The target is a histidine kinase/HSP90-like ATPase domain-containing protein from Micrococcaceae.

Target sequence: MSSQFGLRAAAVPESLELIHELLEEVWVGEPGIEPMDRIRFETALIEVASNIIEHSQPASTDPVRFVLAVECEPERLYAEFTDNARPAGIDLGAAELPDDMSGSGRGLALAKVALDQFSYAKEDKGNRWTLLCRRKSAATATR

Starting antibody Fv, numbered sequentially along each chain: VH: QVQLVQSGAEVKKPGASVKVSCKAFGYTFTSYYIHWVRQAPGQGLEWVGWIDPEDGETNYAQKFQGRVTMTRDTSISTAYMELSRLRSDDTAVYYCAREDKSMLAFDIWGQGTMVTVSS VL: DIQMTQSPSSVSASVGDRVTIACRASESRVSILNWYQQRPGKAPQLLIYARSKLKSGVPSRFSGSGSGTDFTLTINSLQPEDFATYYCQQITFHSSTFGGGTKLEIK

Structure prediction before any mutation:
């Protein structure tokens, strides 16, 4: 009942194209996802990926890289980013998020609003970002 | 033909080192991670670590930290794994495998290299 | 690191049977889970990637499923060439963890 998609990429602007391609595979593989859920999930993934690309600090001389895993379930869309960067040092539960995103610093704030759950955890050698959208089921979407 | 071809069997004494090679054919060597996986006789698969051939970045399983070194030579499309201070329980078949970055899976495996550690 | 536990460690079955092999992760992650087949004396071969996607050339009698911490490999209508050991694998950015394996013996 669930499907899964994955991508390993460098944290460079060109990798946003790879994420769009992965999302196209998701939409083709799971055509029952409602358009609004697709928009919310895509917006959140792109904003988090952009944050990693633009703001991550290398933990060593090695460049920053990440893995994106996407899981589609009947009731929800999940994603997890993991990377090899220095800890991001953010608190997603805070009333204010860092003003360091494109434009007015709205990137992570936009992801937070688009998602039903959005969490960050540091790991021994990098960061983990967990994103969840609750989706409308195919039964409720028939109206 | 996409394949990974490994060096031949090795017999070593405890305390020695071994260096196993893994030569890539039929694909762009620097575009895929190389993983090393070992299997002791009658046992399961044990992940040793990975190397990114593009820049030489490595990551080793905690159990092997300080004893394993993974390197590569991009001019001959070859990855290497060196294991030092060998013990009898390092006796195993050592596999290299490439990771497809969009599958996130080991889609091509070498034939394996038997390393025997005995006095 | 995530630990992967497979069960059963071995199973005997007849040609035509349906066999299910379980794999349990020590924690719930949205990470990639794969299955490998290893025939005696041979290197492992990729069977299923991304939990449920068949590698090109793998027969449709193989399927993978699961979520959270519990994953399964199912073989419908077991064939003689399916005699092998099966391993699950979970990949994160930094590491890979294999299950302990399930040896499938054909009666």
């Amino acid at each position: 009942m669930s499907s899964q998609f994955g991508l390993r990429a460098a944290a460079v602007p060109e990798s946003l194209e790879l994420i769009h391609e992965l999302l196209e595979e998701v939409w083709v593989g799971e055509p029952g996802i409602e358009p609004m859920d697709r928009i919310r999930f895509e917006t959140a993934l792109i904003e988090v990926a952009s944050n990693i690309i633009e703001h991550s600090q290398p933990a060593s001389t090695d460049p920053v890289r990440f893995v994106l895993a996407v899981e589609c379930e009947p009731e929800r869309l999940y994603a997890e980013f993991t990377d090899n960067a220095r800890p991001a040092g953010i608190d997603l539960g805070a009333a204010e998020l860092p003003d360091d995103m494109s434009g007015s610093g709205r990137g992570l704030a936009l992801a937070k609003v688009a998602l039903d759950q959005f969490s960050y955890a540091k790991e021994d050698k990098g960061n983990r970002w967990t994103l969840l959208c609750r989706r409308k089921s195919a039964a409720t979407a028939t109206r | 033909q996409v394949q990974l071809v490994q060096s031949g069997a090795e017999v070593k004494k405890p305390g020695a080192s071994v260096k196993v090679s893994c030569k890539a054919f039929g694909y762009t060597f620097t575009s895929y991670y190389i993983h090393w996986v070992r299997q002791a006789p009658g046992q399961g698969l044990e992940w040793v670590g990975w190397i990114d051939p593009e820049d030489g970045e490595t990551n080793y399983a905690q159990k092997f930290q300080g004893r394993v070194t993974m390197t590569r030579d991009t001019s001959i499309s070859t990855a290497y794994m060196e294991l030092s201070r060998l013990r009898s329980d390092d006796t195993a078949v050592y596999y290299c495998a490439r990771e497809d970055k969009s599958m996130l899976a080991f889609d091509i495996w070498g034939q394996g290299t038997m390393v025997t550690v005995s006095s | 690191d995530i630990q992967m536990t497979q069960s059963p460690s071995s199973v005997s079955a007849s040609v035509g049977d349906r066999v299910t092999i379980a794999c349990r992760a020590s924690e719930s992650r949205v990470s990639i889970l794969n299955w490998y087949q290893q025939r005696p004396g041979k290197a492992p071969q990729l069977l299923i990637y991304a939990r449920s996607k068949l590698k090109s050339g793998v027969p449709s009698r193989f399927s993978g499923s699961g979520s959270g911490t519990d994953f399964t490999l199912t073989i419908n209508s077991l064939q003689p060439e399916d005699f092998a050991t099966y391993y699950c694998q979970q990949i994160t950015f930094h590491s890979s963890t294999f299950g302990g394996g399930t040896k499938l013996e054909i009666k």

Every structure and every effect on binding described here is a computed prediction, not a measurement.

Q: Imagine a mutant that differs from the starting antibody only by K to P at heavy-chain position 101, in CDR-H3. How would its predicted affinity compare?

A: Predicted affinity is much higher, and this mutant becomes the baseline. Both residues make a backbone-to-backbone hydrogen bond with R8, on a target strand. Proline may hold the loop in a shape suited to that pairing. Nearby, heavy-chain L104 gains contact with target V67 and the backbone of light-chain T92 bonds to target R8, though heavy-chain E57 loses its salt bridge to target R65.

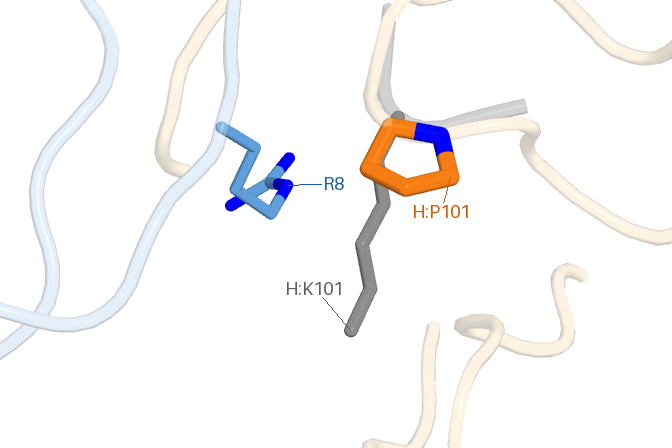
K to P at heavy-chain position 101 beside target R8, with the old side chain gray, the new one orange and target residues blue. These views use one predicted model apiece and draw its polar contacts as dashes; the text follows the consensus of the predictions, so the two can differ.

Q: Does F to W at light-chain position 93, in CDR-L3, compromise recognition of the target?

A: Yes, predicted recognition suffers, so phenylalanine stays. Its ring lies against target R65, F66, V67, T82, D83 and N84. Tryptophan leaves R65 and F66 and reaches target K125, which loses its hydrogen bonds to heavy-chain N59 and light-chain H94. The larger ring seems to fit less well and disturb its neighbors.

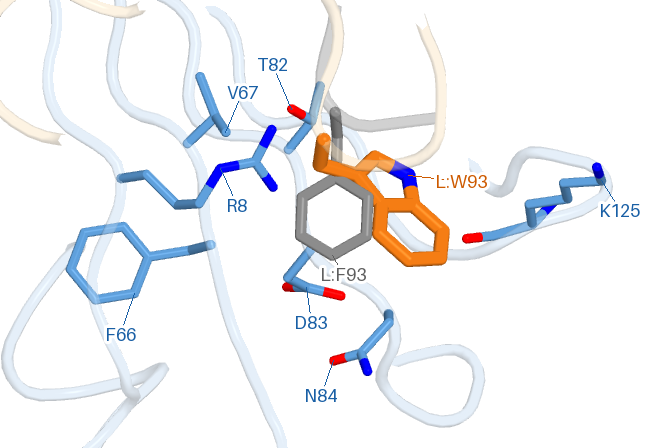
F to W at light-chain position 93, with target F66, V67, T82, N84 and K125.

Q: Would S to R at heavy-chain position 102, in CDR-H3, disrupt binding?

A: No, it is predicted to enhance binding, and it joins the baseline. Serine only grazes target G6, whereas arginine forms a salt bridge with E25 on a target helix. Reaching this acidic surface with a long, positive side chain probably outweighs the lost bond between light-chain T92 and target R8.

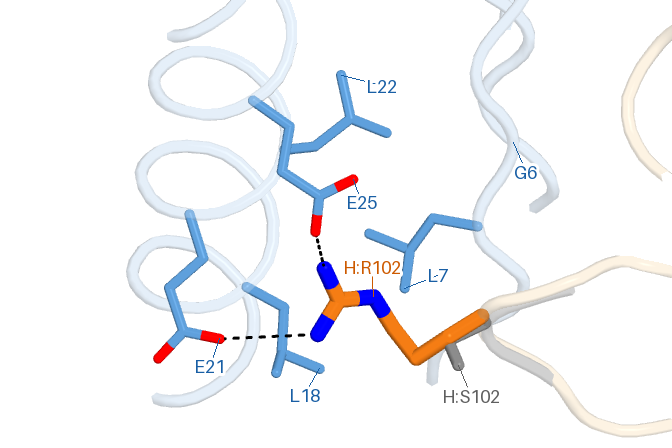
S to R at heavy-chain position 102, with target G6, L18, E21 and E25.

Q: Suppose the only change to the baseline is Y to W at heavy-chain position 33, in CDR-H1. How would predicted affinity compare?

A: It is predicted to be lower, and tyrosine is kept. Either ring rests against target R8 and R65. With tryptophan, heavy-chain E57 trades its hydrogen bond to target N84 for a salt bridge to R65, and heavy-chain L104 loses target V67. The extra bulk may unsettle the surrounding interface.

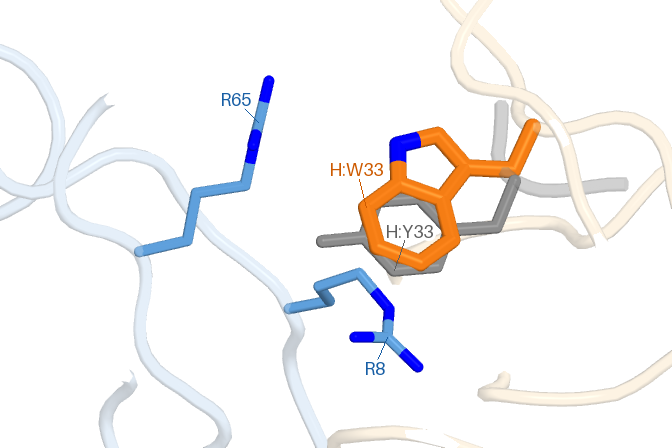
Y to W at heavy-chain position 33, with target R8 and R65.

Q: Does H to N at light-chain position 94, in CDR-L3, compromise recognition?

A: Yes, modelled recognition is poorer, so histidine remains. Both residues touch K125 in a target loop. Elsewhere, light-chain R29 loses its salt bridge to target E123, and heavy-chain Y33 and L104 lose target R65 and V67, respectively. Other contacts form, so an indirect cost is plausible but uncertain.

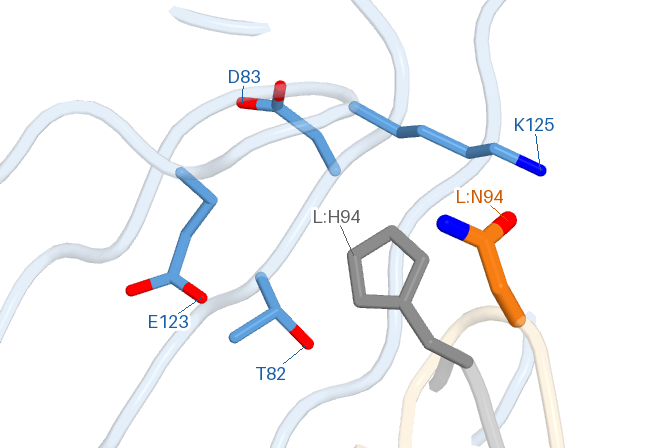
H to N at light-chain position 94, with target T82, D83, E123 and K125.

Q: Would P to D at heavy-chain position 101 disrupt binding?

A: Yes, binding is predicted to weaken, and proline stays. Aspartate preserves both the backbone bond and the packing with target R8, but heavy-chain L104 loses target V67 and light-chain I32 loses target G6. Proline outperforms both a positive and a negative residue, suggesting that loop shape matters more here than charge.

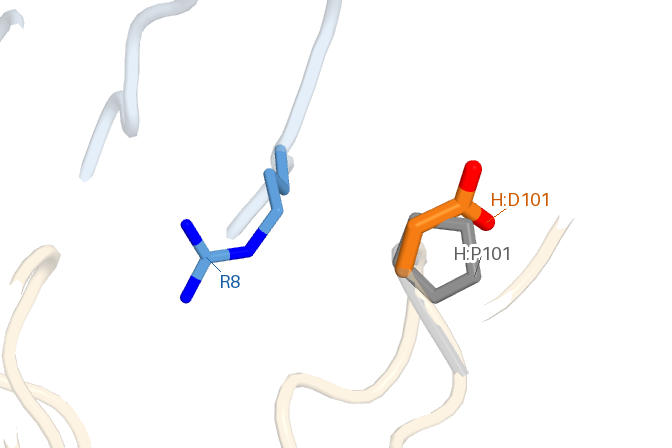
P to D at heavy-chain position 101, with target R8.

Q: Picture the baseline with R to Y at light-chain position 51, in CDR-L2. How would its predicted affinity compare?

A: Computed affinity falls, so arginine is retained. Arginine hydrogen-bonds to target S2, lies against Q4 and forms a salt bridge with E71. Tyrosine covers target S2, S3 and Q4 but offers E71 only a hydrogen bond, probably a poor exchange for a charge pair. Target E25 also switches partners, from heavy-chain R102 to light-chain K53.

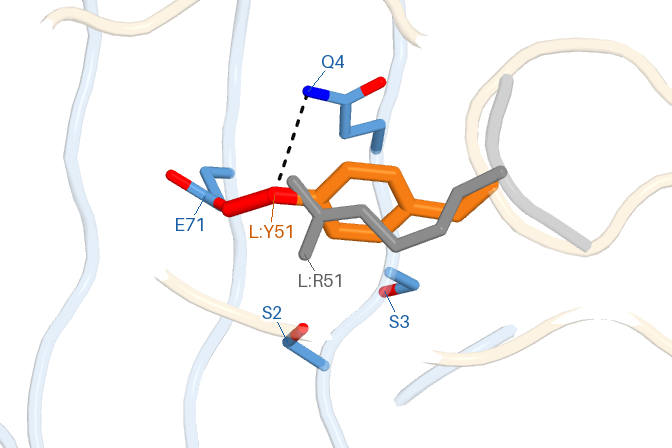
R to Y at light-chain position 51, with target S2, S3, Q4 and E71.

Q: Does E to S at heavy-chain position 57, in CDR-H2, compromise recognition?

A: No, predicted recognition is essentially unaffected, and the baseline keeps glutamate. Glutamate hydrogen-bonds to target N84 but sits near the like charge of target D62. Serine still touches D62 while giving up both the bond and the repulsion, effects that may cancel.

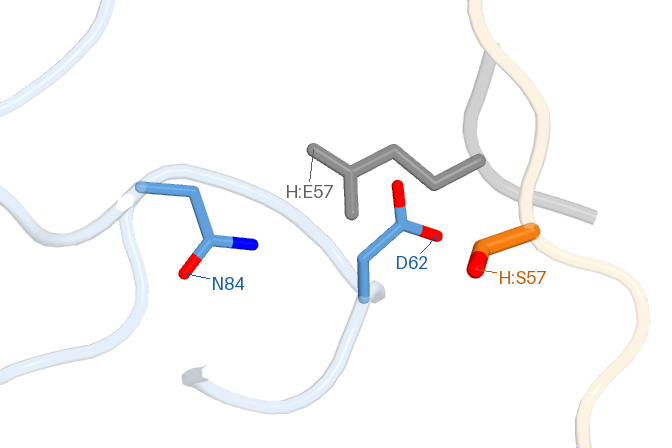
E to S at heavy-chain position 57, with target D62 and N84.

Q: Would F to S at light-chain position 93 disrupt binding?

A: Yes, modelled binding is weaker, and the substitution is dropped. Serine keeps the backbone bond to target R8, still touches V67 and T82, and adds a hydrogen bond to T82. However, it loses target R65, F66, D83 and N84. A small polar group apparently cannot replace the ring's broad packing.

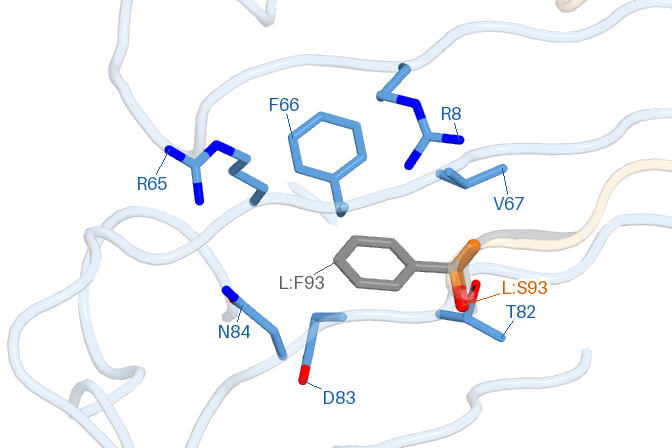
F to S at light-chain position 93, with target R65, F66, V67, T82, D83 and N84.

Q: Imagine a mutant differing from the baseline only by S to G at light-chain position 31, in CDR-L1. How would its predicted affinity compare?

A: Predicted affinity is higher, and glycine is carried forward. The backbone bond to target Q4 persists, and light-chain R51 gains a hydrogen bond to that same residue. Meanwhile, light-chain V30 loses target A69 and Y78, and heavy-chain R102 loses its salt bridge to target E25. Glycine's flexibility may let the loop settle more comfortably, but the contacts alone do not explain the gain.

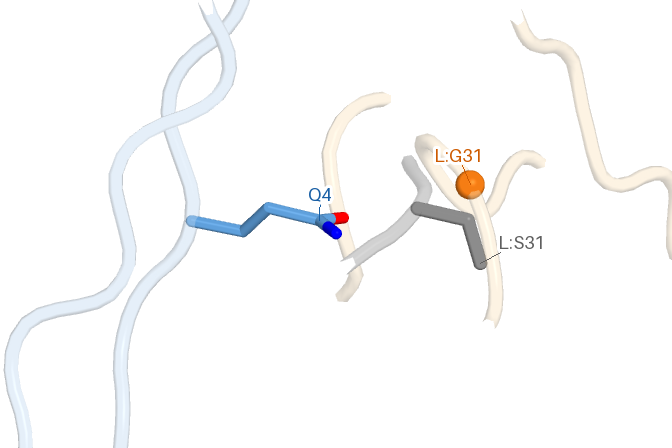
S to G at light-chain position 31, with target Q4.

Q: Does R to N at light-chain position 51 compromise recognition?

A: Yes, recognition is predicted to decline, so arginine stays. Asparagine touches target Q4 and bonds to the backbone of S2, but lacks arginine's hydrogen bond to Q4 and salt bridge to target E71. It is probably too short, as well as uncharged, to serve all these partners.

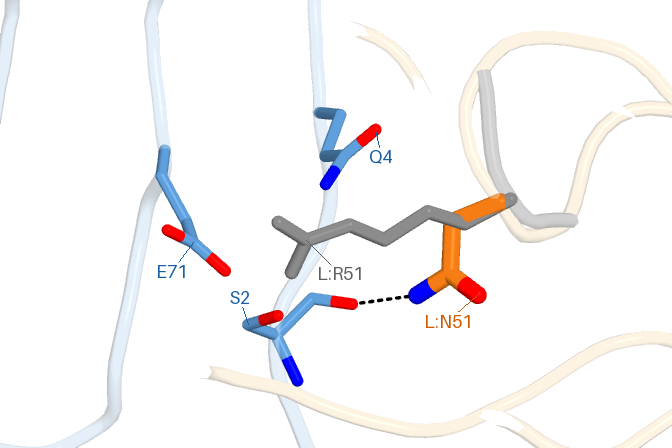
R to N at light-chain position 51, with target S2, Q4 and E71.

Q: Would R to H at light-chain position 51 disrupt binding?

A: Yes, computed binding weakens, and the baseline stands. Histidine rests against target S3 and Q4 without arginine's hydrogen bonds or salt bridge. Tyrosine, asparagine and the mostly neutral histidine all forfeit the charge pair with target E71, making that the likely common cause.

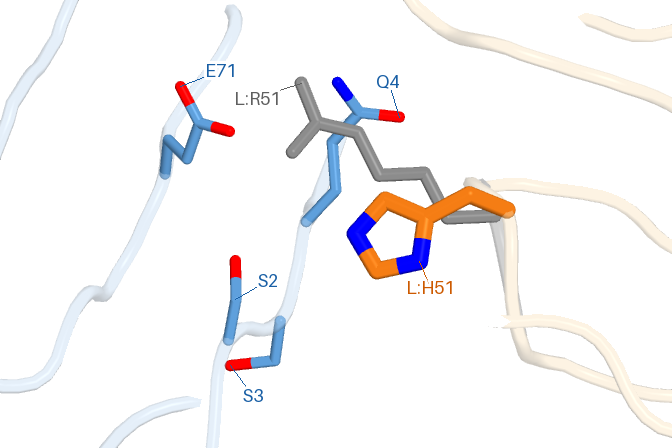
R to H at light-chain position 51, with target S2, S3, Q4 and E71.

Q: Suppose the baseline carries Y to L at heavy-chain position 33. How would predicted affinity compare?

A: Expected affinity is roughly unchanged, and tyrosine remains. Leucine keeps contact with target R8 but not R65, which exchanges a salt bridge with heavy-chain E54 for bridges with heavy-chain D55 and E57. An aromatic ring thus seems dispensable, perhaps because the acidic CDR-H2 loop compensates.

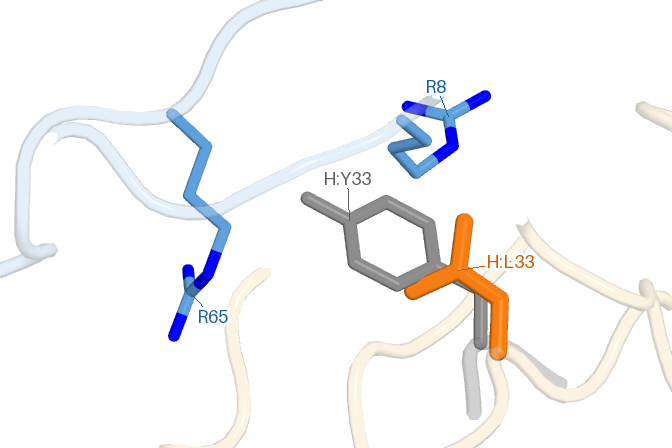
Y to L at heavy-chain position 33, with target R8 and R65.

Q: Does L to Q at heavy-chain position 104, in CDR-H3, compromise recognition?

A: Yes, predicted recognition is severely compromised, so leucine is kept. Both side chains touch G6, L7 and V67 on the target's strands, so the difference probably lies in chemistry. Leucine matches this nonpolar patch, whereas glutamine's amide would shed water there without gaining hydrogen bonds in return.

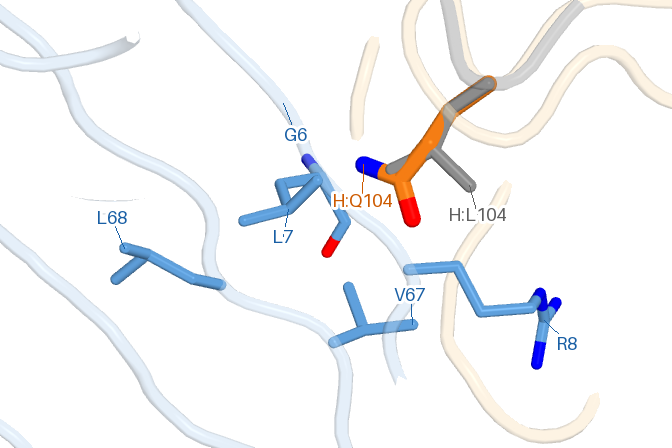
L to Q at heavy-chain position 104, with target G6, L7, R8 and V67.

Q: Would E to K at heavy-chain position 57 disrupt binding?

A: No, modelled binding looks undisturbed, and the baseline is unchanged. Lysine leaves target D62 and N84 and bonds to the backbone of target P63, while light-chain H94 loses its hydrogen bond to target K125. Tolerance of a reversed charge suggests that this position contributes little overall.

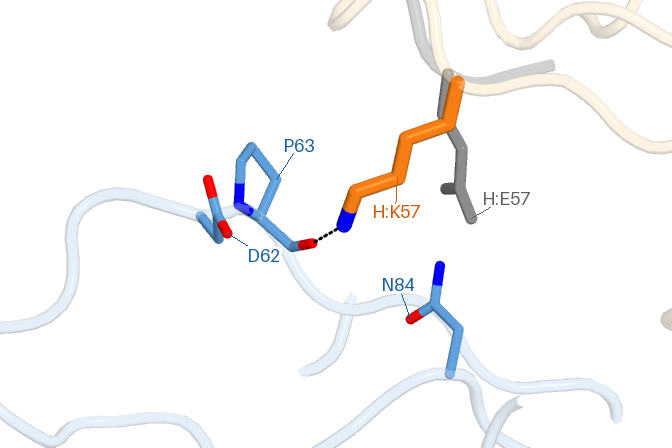
E to K at heavy-chain position 57, with target D62, P63 and N84.

Q: Picture the baseline with F to V at light-chain position 93. How would its predicted affinity compare?

A: Predicted affinity is much lower, and phenylalanine stays. Valine retains the ring's partners except target N84, while heavy-chain E57 and N59 lose their hydrogen bonds to target N84 and K125, respectively. A short, branched side chain may fill the site poorly, though the contacts do not fully explain so large a drop.

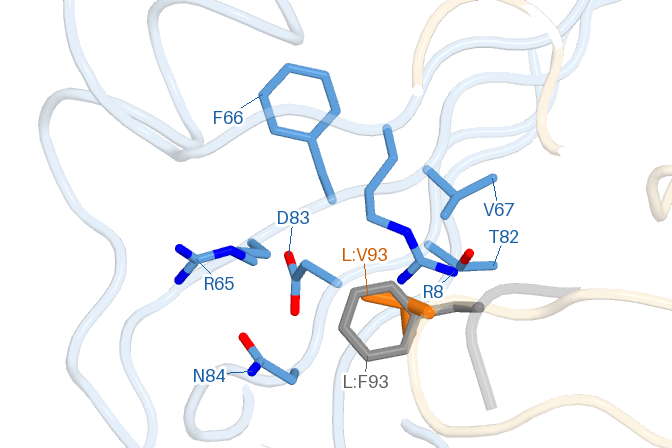
F to V at light-chain position 93, with target R65, F66, V67, T82, D83 and N84.

Q: Does E to D at heavy-chain position 57 compromise recognition?

A: No, predicted recognition is about the same, and glutamate is retained. The shorter aspartate remains near the negative charge of target D62 and loses the hydrogen bond to target N84. Since the repulsion persists here, that bond appears to be worth little.

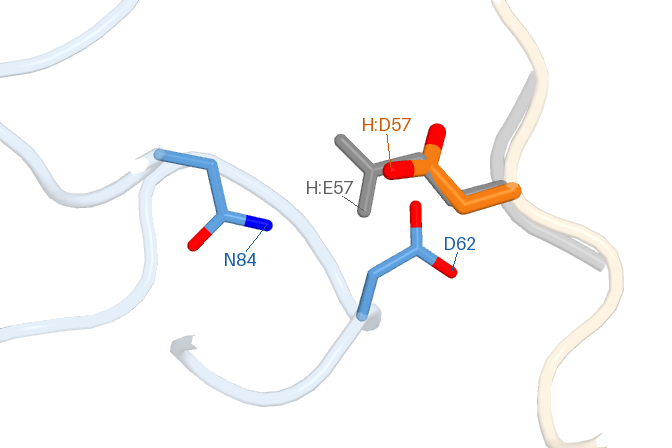
E to D at heavy-chain position 57, with target D62 and N84.

The best design in the series combines K to P at heavy-chain position 101, S to R at heavy-chain position 102 and S to G at light-chain position 31. It is predicted to bind far better than the starting antibody, and its interface is modelled with confidence.

Final sequence: VH: QVQLVQSGAEVKKPGASVKVSCKAFGYTFTSYYIHWVRQAPGQGLEWVGWIDPEDGETNYAQKFQGRVTMTRDTSISTAYMELSRLRSDDTAVYYCAREDPRMLAFDIWGQGTMVTVSS VL: DIQMTQSPSSVSASVGDRVTIACRASESRVGILNWYQQRPGKAPQLLIYARSKLKSGVPSRFSGSGSGTDFTLTINSLQPEDFATYYCQQITFHSSTFGGGTKLEIK

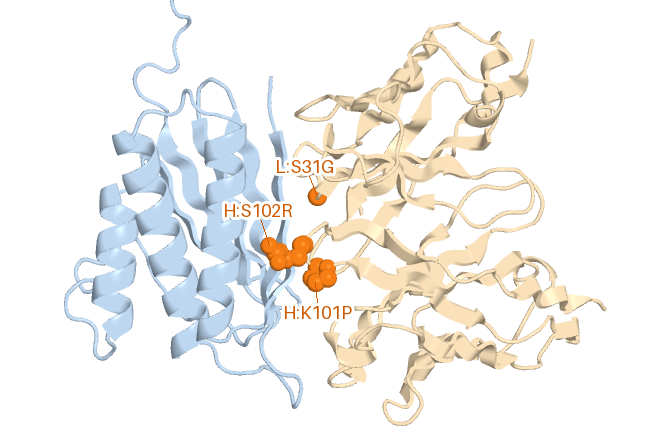
The whole final complex, with the target pale blue, the binder pale orange and the side chains that differ from the start as orange spheres.

Against this target, the predictions favor well-fitted hydrophobic side chains on the strands. Heavy-chain position 104 calls for leucine against target G6, L7 and V67, and light-chain position 93 for phenylalanine across target R65 to V67 and T82 to N84. Where the binder's backbone makes the bond, conformation seems to count: proline is preferred at heavy-chain position 101, opposite target R8, and glycine at light-chain position 31, opposite target Q4.

The predictions also favor arginines facing the target's glutamates. Light-chain R51 pairs with target E71, and heavy-chain R102 reaches the target helix, at E21 in the final design and E25 in some other mutants. Histidine is preferred to asparagine at light-chain position 94, beside target K125. Heavy-chain position 57 accepts serine or either charge, and heavy-chain position 33 accepts tyrosine or leucine.

The substitutions to avoid most, by predicted cost, are polar glutamine at heavy-chain position 104 and valine at light-chain position 93. Also disfavored are serine or tryptophan at light-chain position 93, tryptophan at heavy-chain position 33, lysine or aspartate at heavy-chain position 101, and neutral replacements for light-chain R51.